# Side-chain swaps in a minibinder for a CdiA tRNA nuclease domain

The target is the tRNA nuclease CdiA C-terminal domain-containing protein from a Candidatus Saccharibacteria bacterium.

Target sequence: MKNVSSLQVIIPSNINPLPERHEVSAAQIMASFFRSDVEFVVRDTYKSPDLKIGDDFWEIKSPTGMGKRNIERQLQLAMKQSSNIILDARRSKIHISKVRSQLSYQAALTKGLRRLVLITKTGKVEVIK

Starting binder, 63 residues: MSEEERHRAEMEAQVRALIEAANEEVAAAPGPDSPPYPGRLRLVSSSPDYFRFELEPAPAEQQ

Computed backbone of the complex, before any changes:
């Protein structure tokens, strides 16, 4: 009989500031998608990644802007904090087809990017890289 | 109540409210191409070091 492990989202008691609600819901989505515990990382510098999932650290970007270079800029900022990136488009004002195509384009050009995951406007997870 | 106990209680209350808000965000996303519902978070452990939330299976998958 298999052991059934419960998935957990873990928030350190000394985290400051608290995560935003959309970051927690992103962690919730990622825990389900990867079938893995997701732990928030205490921020000791502005370069600290947001999440630990398994042995990997991930950065979440949740853009709200509309500029032509918004997705590129968000990816460049995220790369300063991790090579594993979640782009959460649930609050984006950019059409999802443009977000997806920009991410695919930028992933091909971004040296050092290891993993890139898109959360669509309905909360669906798509693996870009 | 001490300052430390008040701060801890306020922190726990804020974390619970945050989790409730996140649960509502994931529950509010159903549509024709919605993903599988990821489940609801429920607080299962509060320790000096961590708040641990268990991801509960979605009731809507019981069809």
């Amino acid at each position: 009989m298999k052991n059934v492990s419960s998935l957990q989202v873990i928030i350190p008691s000394n985290i400051n500031p608290l995560p935003e609600r959309h970051e927690v819901s992103a962690a919730q989505i990622m825990a389900s998608f990867f079938r893995s515990d997701v732990e928030f990382v205490v921020r000791d510098t502005y370069k600290s990644p947001d999440l630990k999932i398994g042995d990997d650290f991930w950065e979440i970007k949740s853009p709200t802007g509309m500029g032509k270079r918004n997705i590129e800029r968000q990816l460049q900022l995220a790369m300063k904090q991790s090579s594993n990136i979640i782009l959460d488009a649930r609050r984006s004002k950019i059409h999802i087809s443009k977000v997806r195509s920009q991410l695919s384009y930028q992933a091909a050009l971004t040296k050092g990017l290891r993993r890139l995951v898109l959360i669509t406007k309905t909360g669906k997870v798509e693996v870009i890289k | 109540m001490s300052e430390e106990e008040r701060h801890r209680a306020e922190m726990e209350a804020q974390v619970r409210a945050l989790i409730e808000a996140a649960n509502e965000e994931v529950a509010a996303a159903p549509g024709p191409d919605s993903p599988p519902y990821p489940g609801r978070l429920r607080l299962v452990s509060s320790s000096p070091d961590y708040f641990r939330f268990e991801l509960e299976p979605a009731p809507a998958e019981q069809q």

The site combines an exposed strand with a neighboring helix. The binder's second strand pairs, backbone to backbone, with the target's L7, V9 and I11, and the loop before it bonds to target S13. The binder's helix lies along the target helix bearing R21, V24, S25, Q28 and I29, while a binder loop reaches target T122, G123 and K124.

Every structure and every effect on binding here is computed, and none is measured. Each mutant is built from, and compared with, the incumbent, meaning the best design so far. Swaps always refer to the binder.

## 1. L41S + E54Q

This pair gives a predicted loss. Binder L41, on the first strand, rests against target V9 and Q28, whereas serine only grazes Q28. On the second strand, Q54 trades a hydrogen bond to target S6 for one to the backbone of S5. Lost nonpolar contact at 41 is a plausible cause, though the swaps are not tested separately.

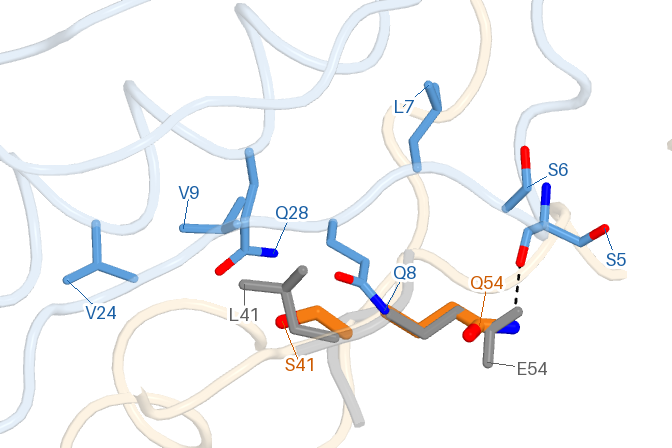
L41S and E54Q near target S5, S6, V9 and Q28, with old side chains gray, new ones orange and target residues blue. These views use one predicted model apiece and draw its polar contacts as dashes; the text goes by what most predictions agree on, which may be fewer bonds.

## 2. G39D + P48Y

Predicted binding falls. Both loop positions keep their backbone hydrogen bonds, 39 to target Q28 and 48 to target S13, so the contacts do not explain the result. Glycine and proline have unusual backbone preferences, and replacing them may disfavor the loop shapes.

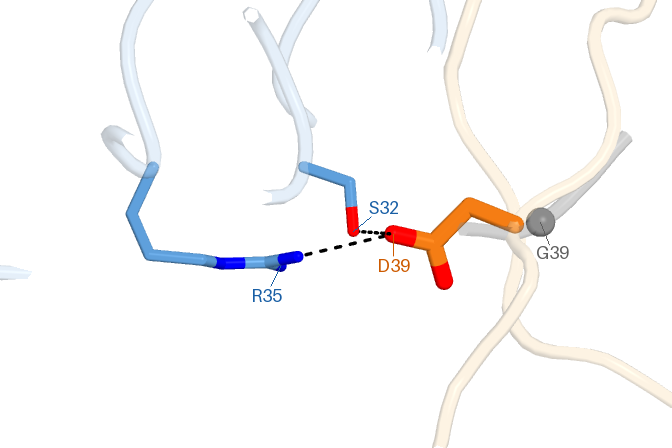
G39D with target S32 and R35.

## 3. P35L + L41Q

The result is a large predicted loss. Binder P35 lies across target T122, G123 and K124, but leucine merely brushes K124. Q41 still meets target V9 and Q28 and adds a hydrogen bond to Q28. That bond evidently cannot make up for the loosened loop, the more polar side chain beside V9, or both.

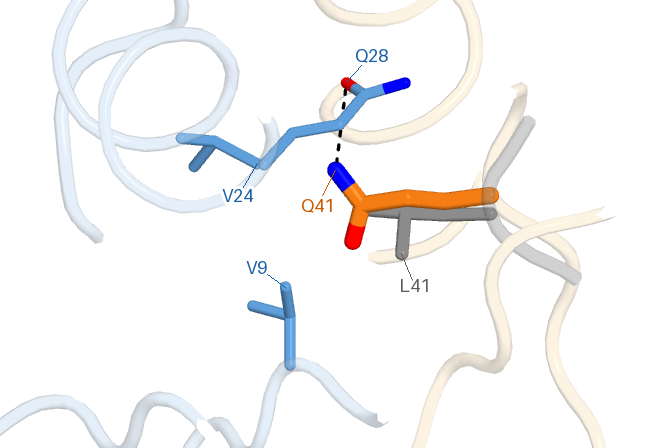
L41Q with target V9, V24 and Q28.

## 4. V15P + A22D + R40Q + S47I

Together these bring a large predicted loss, and the binder can no longer be placed reliably. Previously, binder V15 met target L18 and A22 sat against target V24 and S25, while R40 and S47 were peripheral. A helix-breaking proline and a charge beside valine are the likely suspects, but no modelled contacts are available to confirm either.

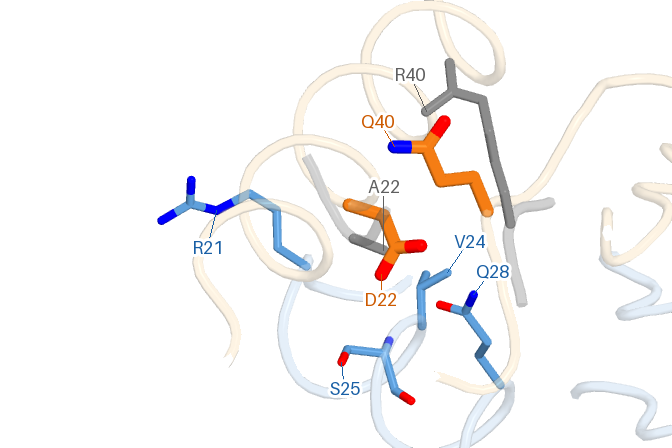
A22D and R40Q with target R21, V24, S25 and Q28.

## 5. N23D + P38D

A predicted loss follows. In the binder's helix, D23 preserves the hydrogen bond to target Q28. In the loop, P38 had rested on target I29, and aspartate finds no lasting partner. A carboxylate is a poor stand-in for a nonpolar ring against isoleucine, making position 38 the likelier cause.

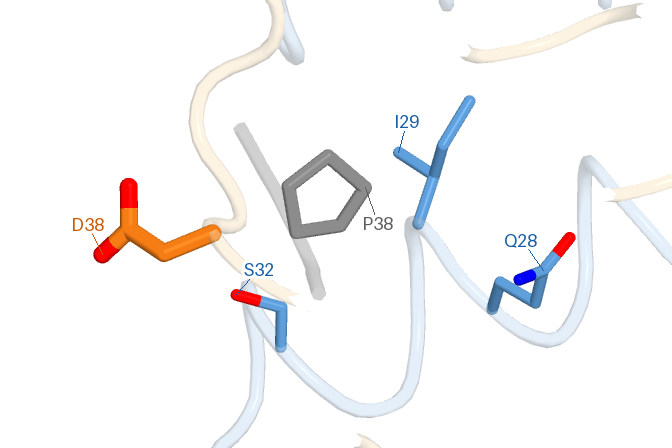
P38D with target Q28, I29 and S32.

## 6. M11I + V26A + Y50D + F51I

This mutant registers a predicted loss. I11 of the binder leaves target L18, and A26 gives up valine's contacts with target S25, Q28 and I29. D50 keeps target I10 but loses P12, while I51 maintains the strand pairing. Binder A22 and N23 also lose their hold on the target helix, suggesting that the smaller residue at 26 leaves the helices poorly seated.

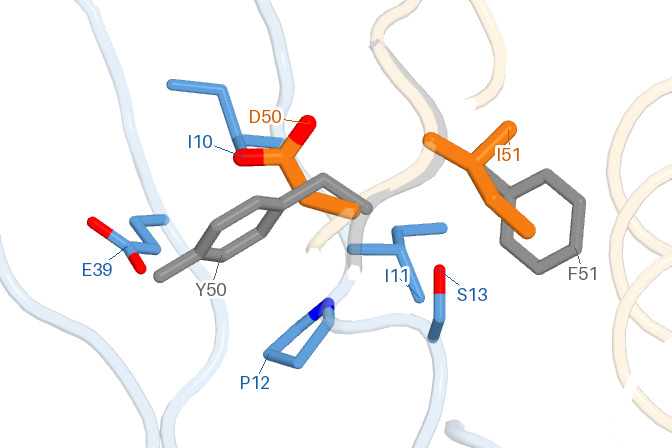
Y50D and F51I with target I10, I11, P12, S13 and E39.

## 7. Q14D + Y50F

The prediction is essentially unchanged, so the incumbent stays. Binder D14 nearly lets go of target L18, while F50 covers target I10 and P12 just as tyrosine does. In this design, both the tyrosine hydroxyl and the contact at 14 appear dispensable.

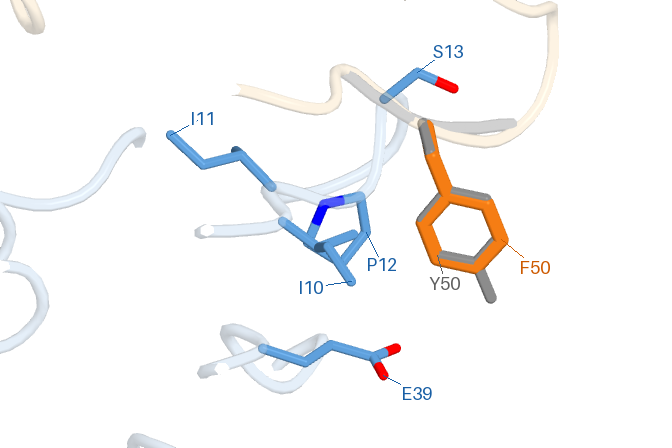
Y50F with target I10, I11, P12, S13 and E39.

## 8. N23L + P35D + L41Y + F53Q

Here the predicted loss is large. Binder L23 touches target Q28 but cannot hydrogen-bond to it, and D35 disengages from the target's T122 loop. Y41 and Q53 each form a new bond to target Q28, yet binder G39 loses its own and P38 leaves target I29. The new polar contacts seem to come at the expense of the loop's fit.

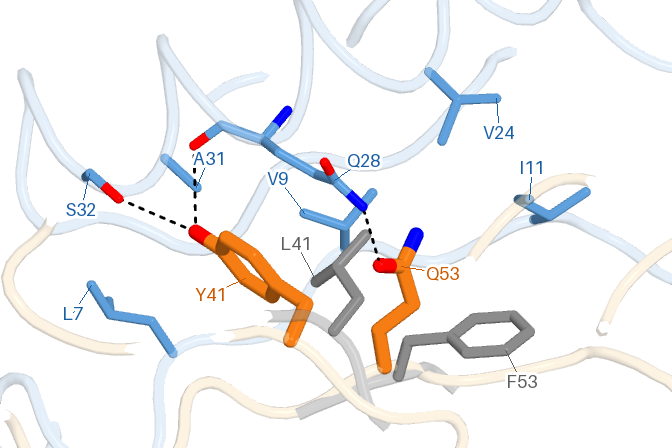
F53Q and L41Y with target V9, I11, V24 and Q28.

## 9. D33N + P36N

These loop swaps yield a predicted gain, and both enter the incumbent. Binder P36 had no consistent partner, but N36 hydrogen-bonds to the backbone of target T122 and takes over P35's contacts with target G123 and K124. An amide suits exposed backbone because it can donate as well as accept hydrogen bonds. N33 loses aspartate's faint contact with target T122, so position 36 is the more visible contributor, though it is not isolated.

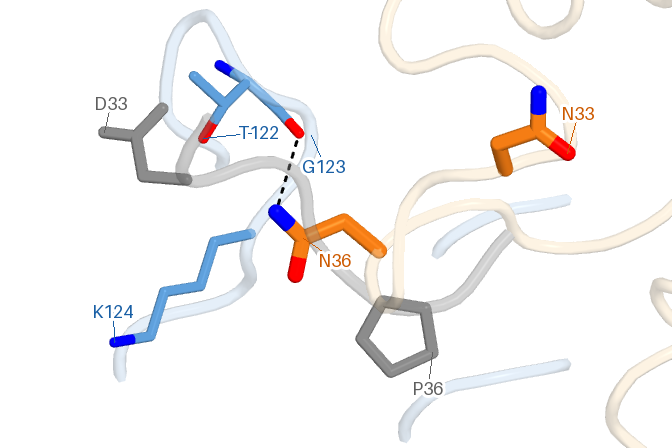
P36N and D33N with target T122, G123 and K124.

## 10. E25N + L41F + R52E + F53Y

Predicted binding drops sharply. Binder N25 still hydrogen-bonds to target S25 and R90, but cannot form glutamate's salt bridge with R90. E52 loses arginine's hydrogen bond to target Q8. F41 keeps leucine's partners, and Y53 adds contacts with target V9, I11, V24 and Q28. Meanwhile, binder G39's bond to target Q28 disappears, so the extra bulk may be crowding this region.

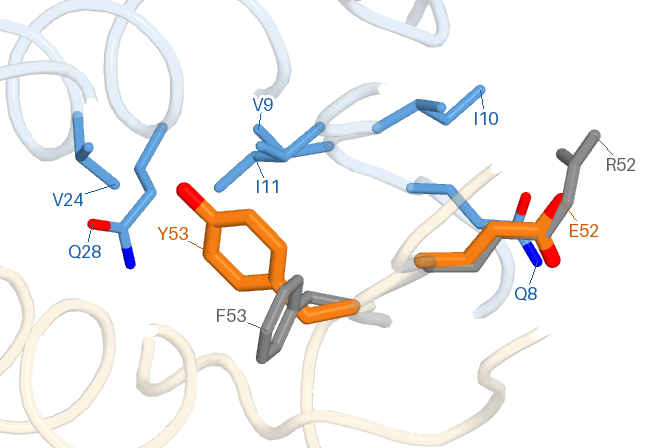
F53Y and R52E with target Q8, V9, I10, I11, V24 and Q28.

## 11. A21F + N36L + P38H + L55Y

The combination produces a large predicted loss. Binder L55 pairs with the backbone of target L7 and nestles among L7, A31 and S32. Tyrosine retains only a side-on contact with L7, suggesting that it is too big for this corner. L36 abandons the target's T122 loop, H38 keeps target I29 but not Q28, and F21 gains no partner beyond target R21.

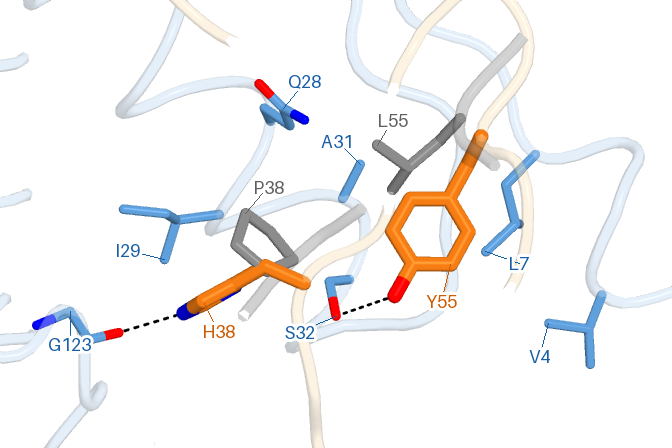
L55Y and P38H with target L7, Q28, I29, A31 and S32.

## 12. N36Q + D49S

Neither a gain nor a loss is predicted, and the swaps are not kept. Binder S49 preserves the backbone bonds to target S13, which need no particular side chain. Q36 touches target K124 but loses the bond to T122. That bond alone therefore seems insufficient to explain mutant 9.

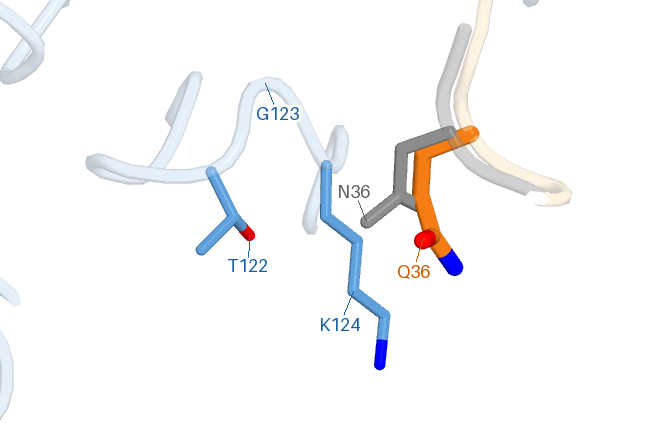
N36Q with target T122, G123 and K124.

## 13. V26L + D49E + F51L + E54V

A predicted gain carries all four swaps into the incumbent. Binder V26 had been touching only target Q28, whereas the longer leucine spans S25, Q28 and I29. E49 and L51 retain their pairing with target S13 and I11, and binder S47 and Y50 gain backbone bonds to S13 as P48 loses one. V54 gives up the hydrogen bond to target S6, but valine favors strands. Fuller helix contact and a steadier strand could both contribute.

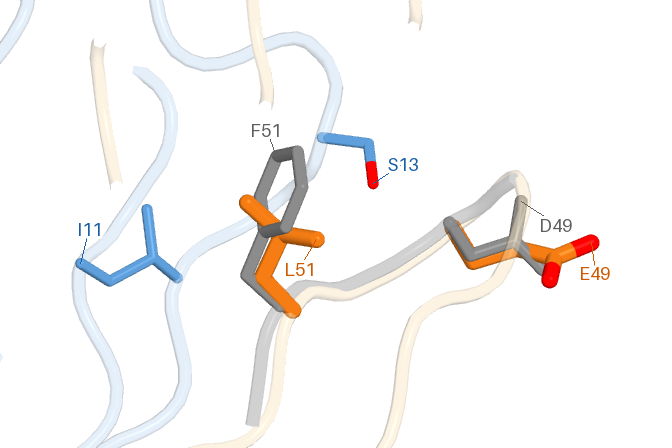
F51L and D49E with target I11 and S13.

## 14. E25Q + L41S + P48S + E49Y

This set incurs a large predicted loss. Binder E25 now forms salt bridges with target R21 and R90, and neutral glutamine loses both while keeping the bond to target S25. S41 hydrogen-bonds to target Q28 but leaves V9. Positions 48 and 49 hardly change their contacts. Lost charge pairing and lost nonpolar cover are the likeliest causes, and binder N36's grip on the target loop also loosens.

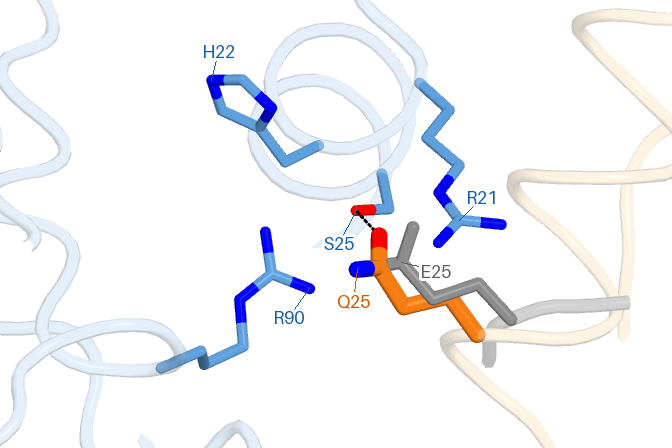
E25Q with target R21, H22, S25 and R90.

## 15. E25F + L26V + N36P + P57K

The predicted loss is steep. Binder F25 lies against target R21, H22, S25 and R90, but supplies neither salt bridges nor a side-chain hydrogen bond. V26 reaches only target S25, P36 detaches from the target loop, and position 57 stays out of contact. Because two swaps undo parts of earlier gains, position 25 cannot take all the blame.

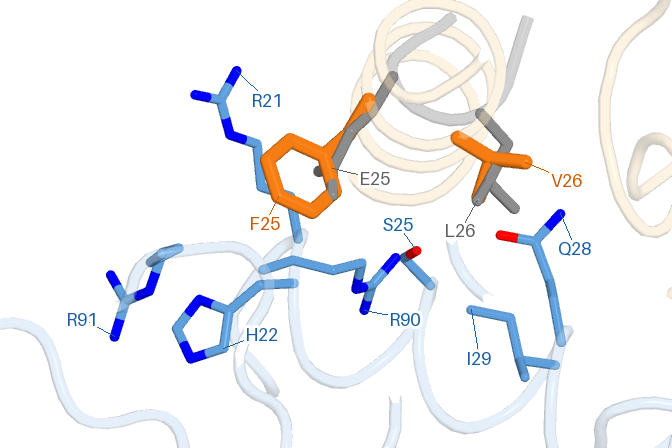
E25F and L26V with target R21, S25, Q28, I29 and R90.

## 16. V15L + A22K

The pair leads to a large predicted loss. Both side chains gain partners: binder L15 adds target L18 to I11, and K22 adds target R21 and a hydrogen bond to Q28. However, binder N23 loses its bond to target Q28 and E25 loses its bond to target S25. A long, positive side chain beside the target's R21 may disturb a close helix fit that alanine permits.

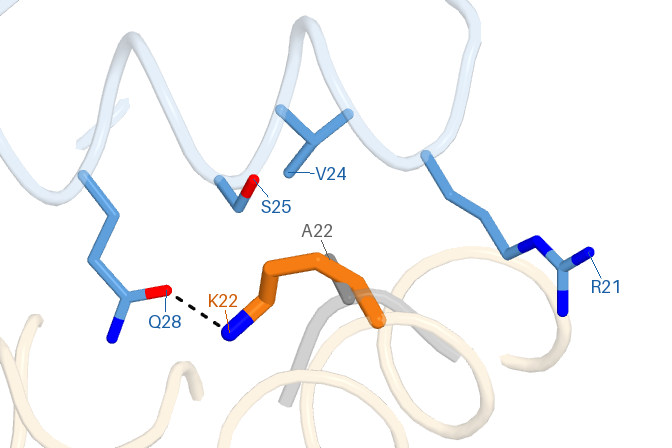
A22K with target R21, V24, S25 and Q28.

## 17. M11R + Q14E

Predicted binding holds level, leaving the incumbent in place. Binder M11 only skims the target, whereas arginine bonds to the backbone of target I15 and rests on L18. E14 largely withdraws from target L18. Either these changes cancel, or this end of the helix matters little.

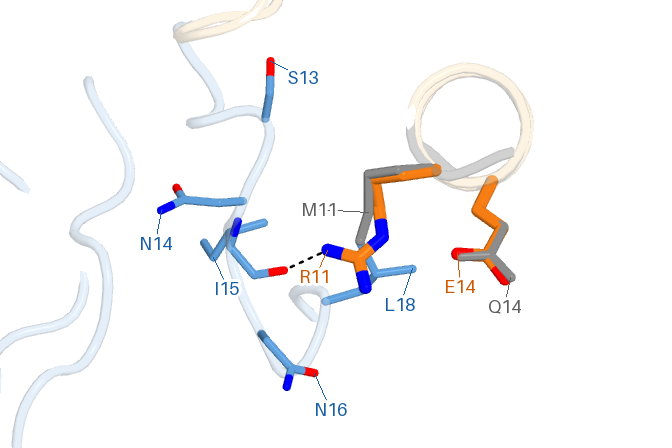
M11R and Q14E with target S13, I15 and L18.

## What the target wants from a binder

The best design is mutant 13, carrying V26L + D33N + P36N + D49E + F51L + E54V. It shows a large predicted gain over the start, with a confidently modelled interface.

Final binder: MSEEERHRAEMEAQVRALIEAANEELAAAPGPNSPNYPGRLRLVSSSPEYLRFVLEPAPAEQQ

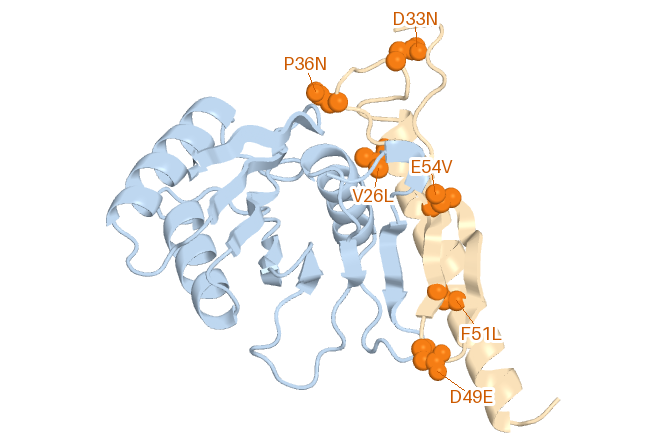
The whole final complex, with the target pale blue, the binder pale orange and side chains that differ from the start as orange spheres.

Every mutant combines swaps, so preferences at single positions remain inferences. The predictions favor unbroken backbone pairing from binder positions 49, 51, 53 and 55 to target S13, I11, V9 and L7. Along that strand, they favor an aromatic ring at 50 over target I10 and P12, arginine at 52 for target Q8, and leucine at 55 beside target A31 and S32. Phenylalanine at 53 and leucine at 41 are best retained, since every replacement appears in a predicted loss.

On the binder's helix, the favored pattern is a small alanine at 22, a hydrogen-bonding residue at 23 for target Q28, glutamate at 25 for target R21 and R90, and leucine at 26 reaching target I29. In the loop, it is proline at 38, glycine at 39, and an amide at 36 facing target T122 to K124. Binder positions 11, 14 and 49 appear more forgiving.

The predictions argue against proline within the helix, charge at 22 or 38, a neutral residue at 25 and a bulky ring at 55. They also discourage chasing new hydrogen bonds to target Q28, which repeatedly accompany predicted losses when existing contacts give way.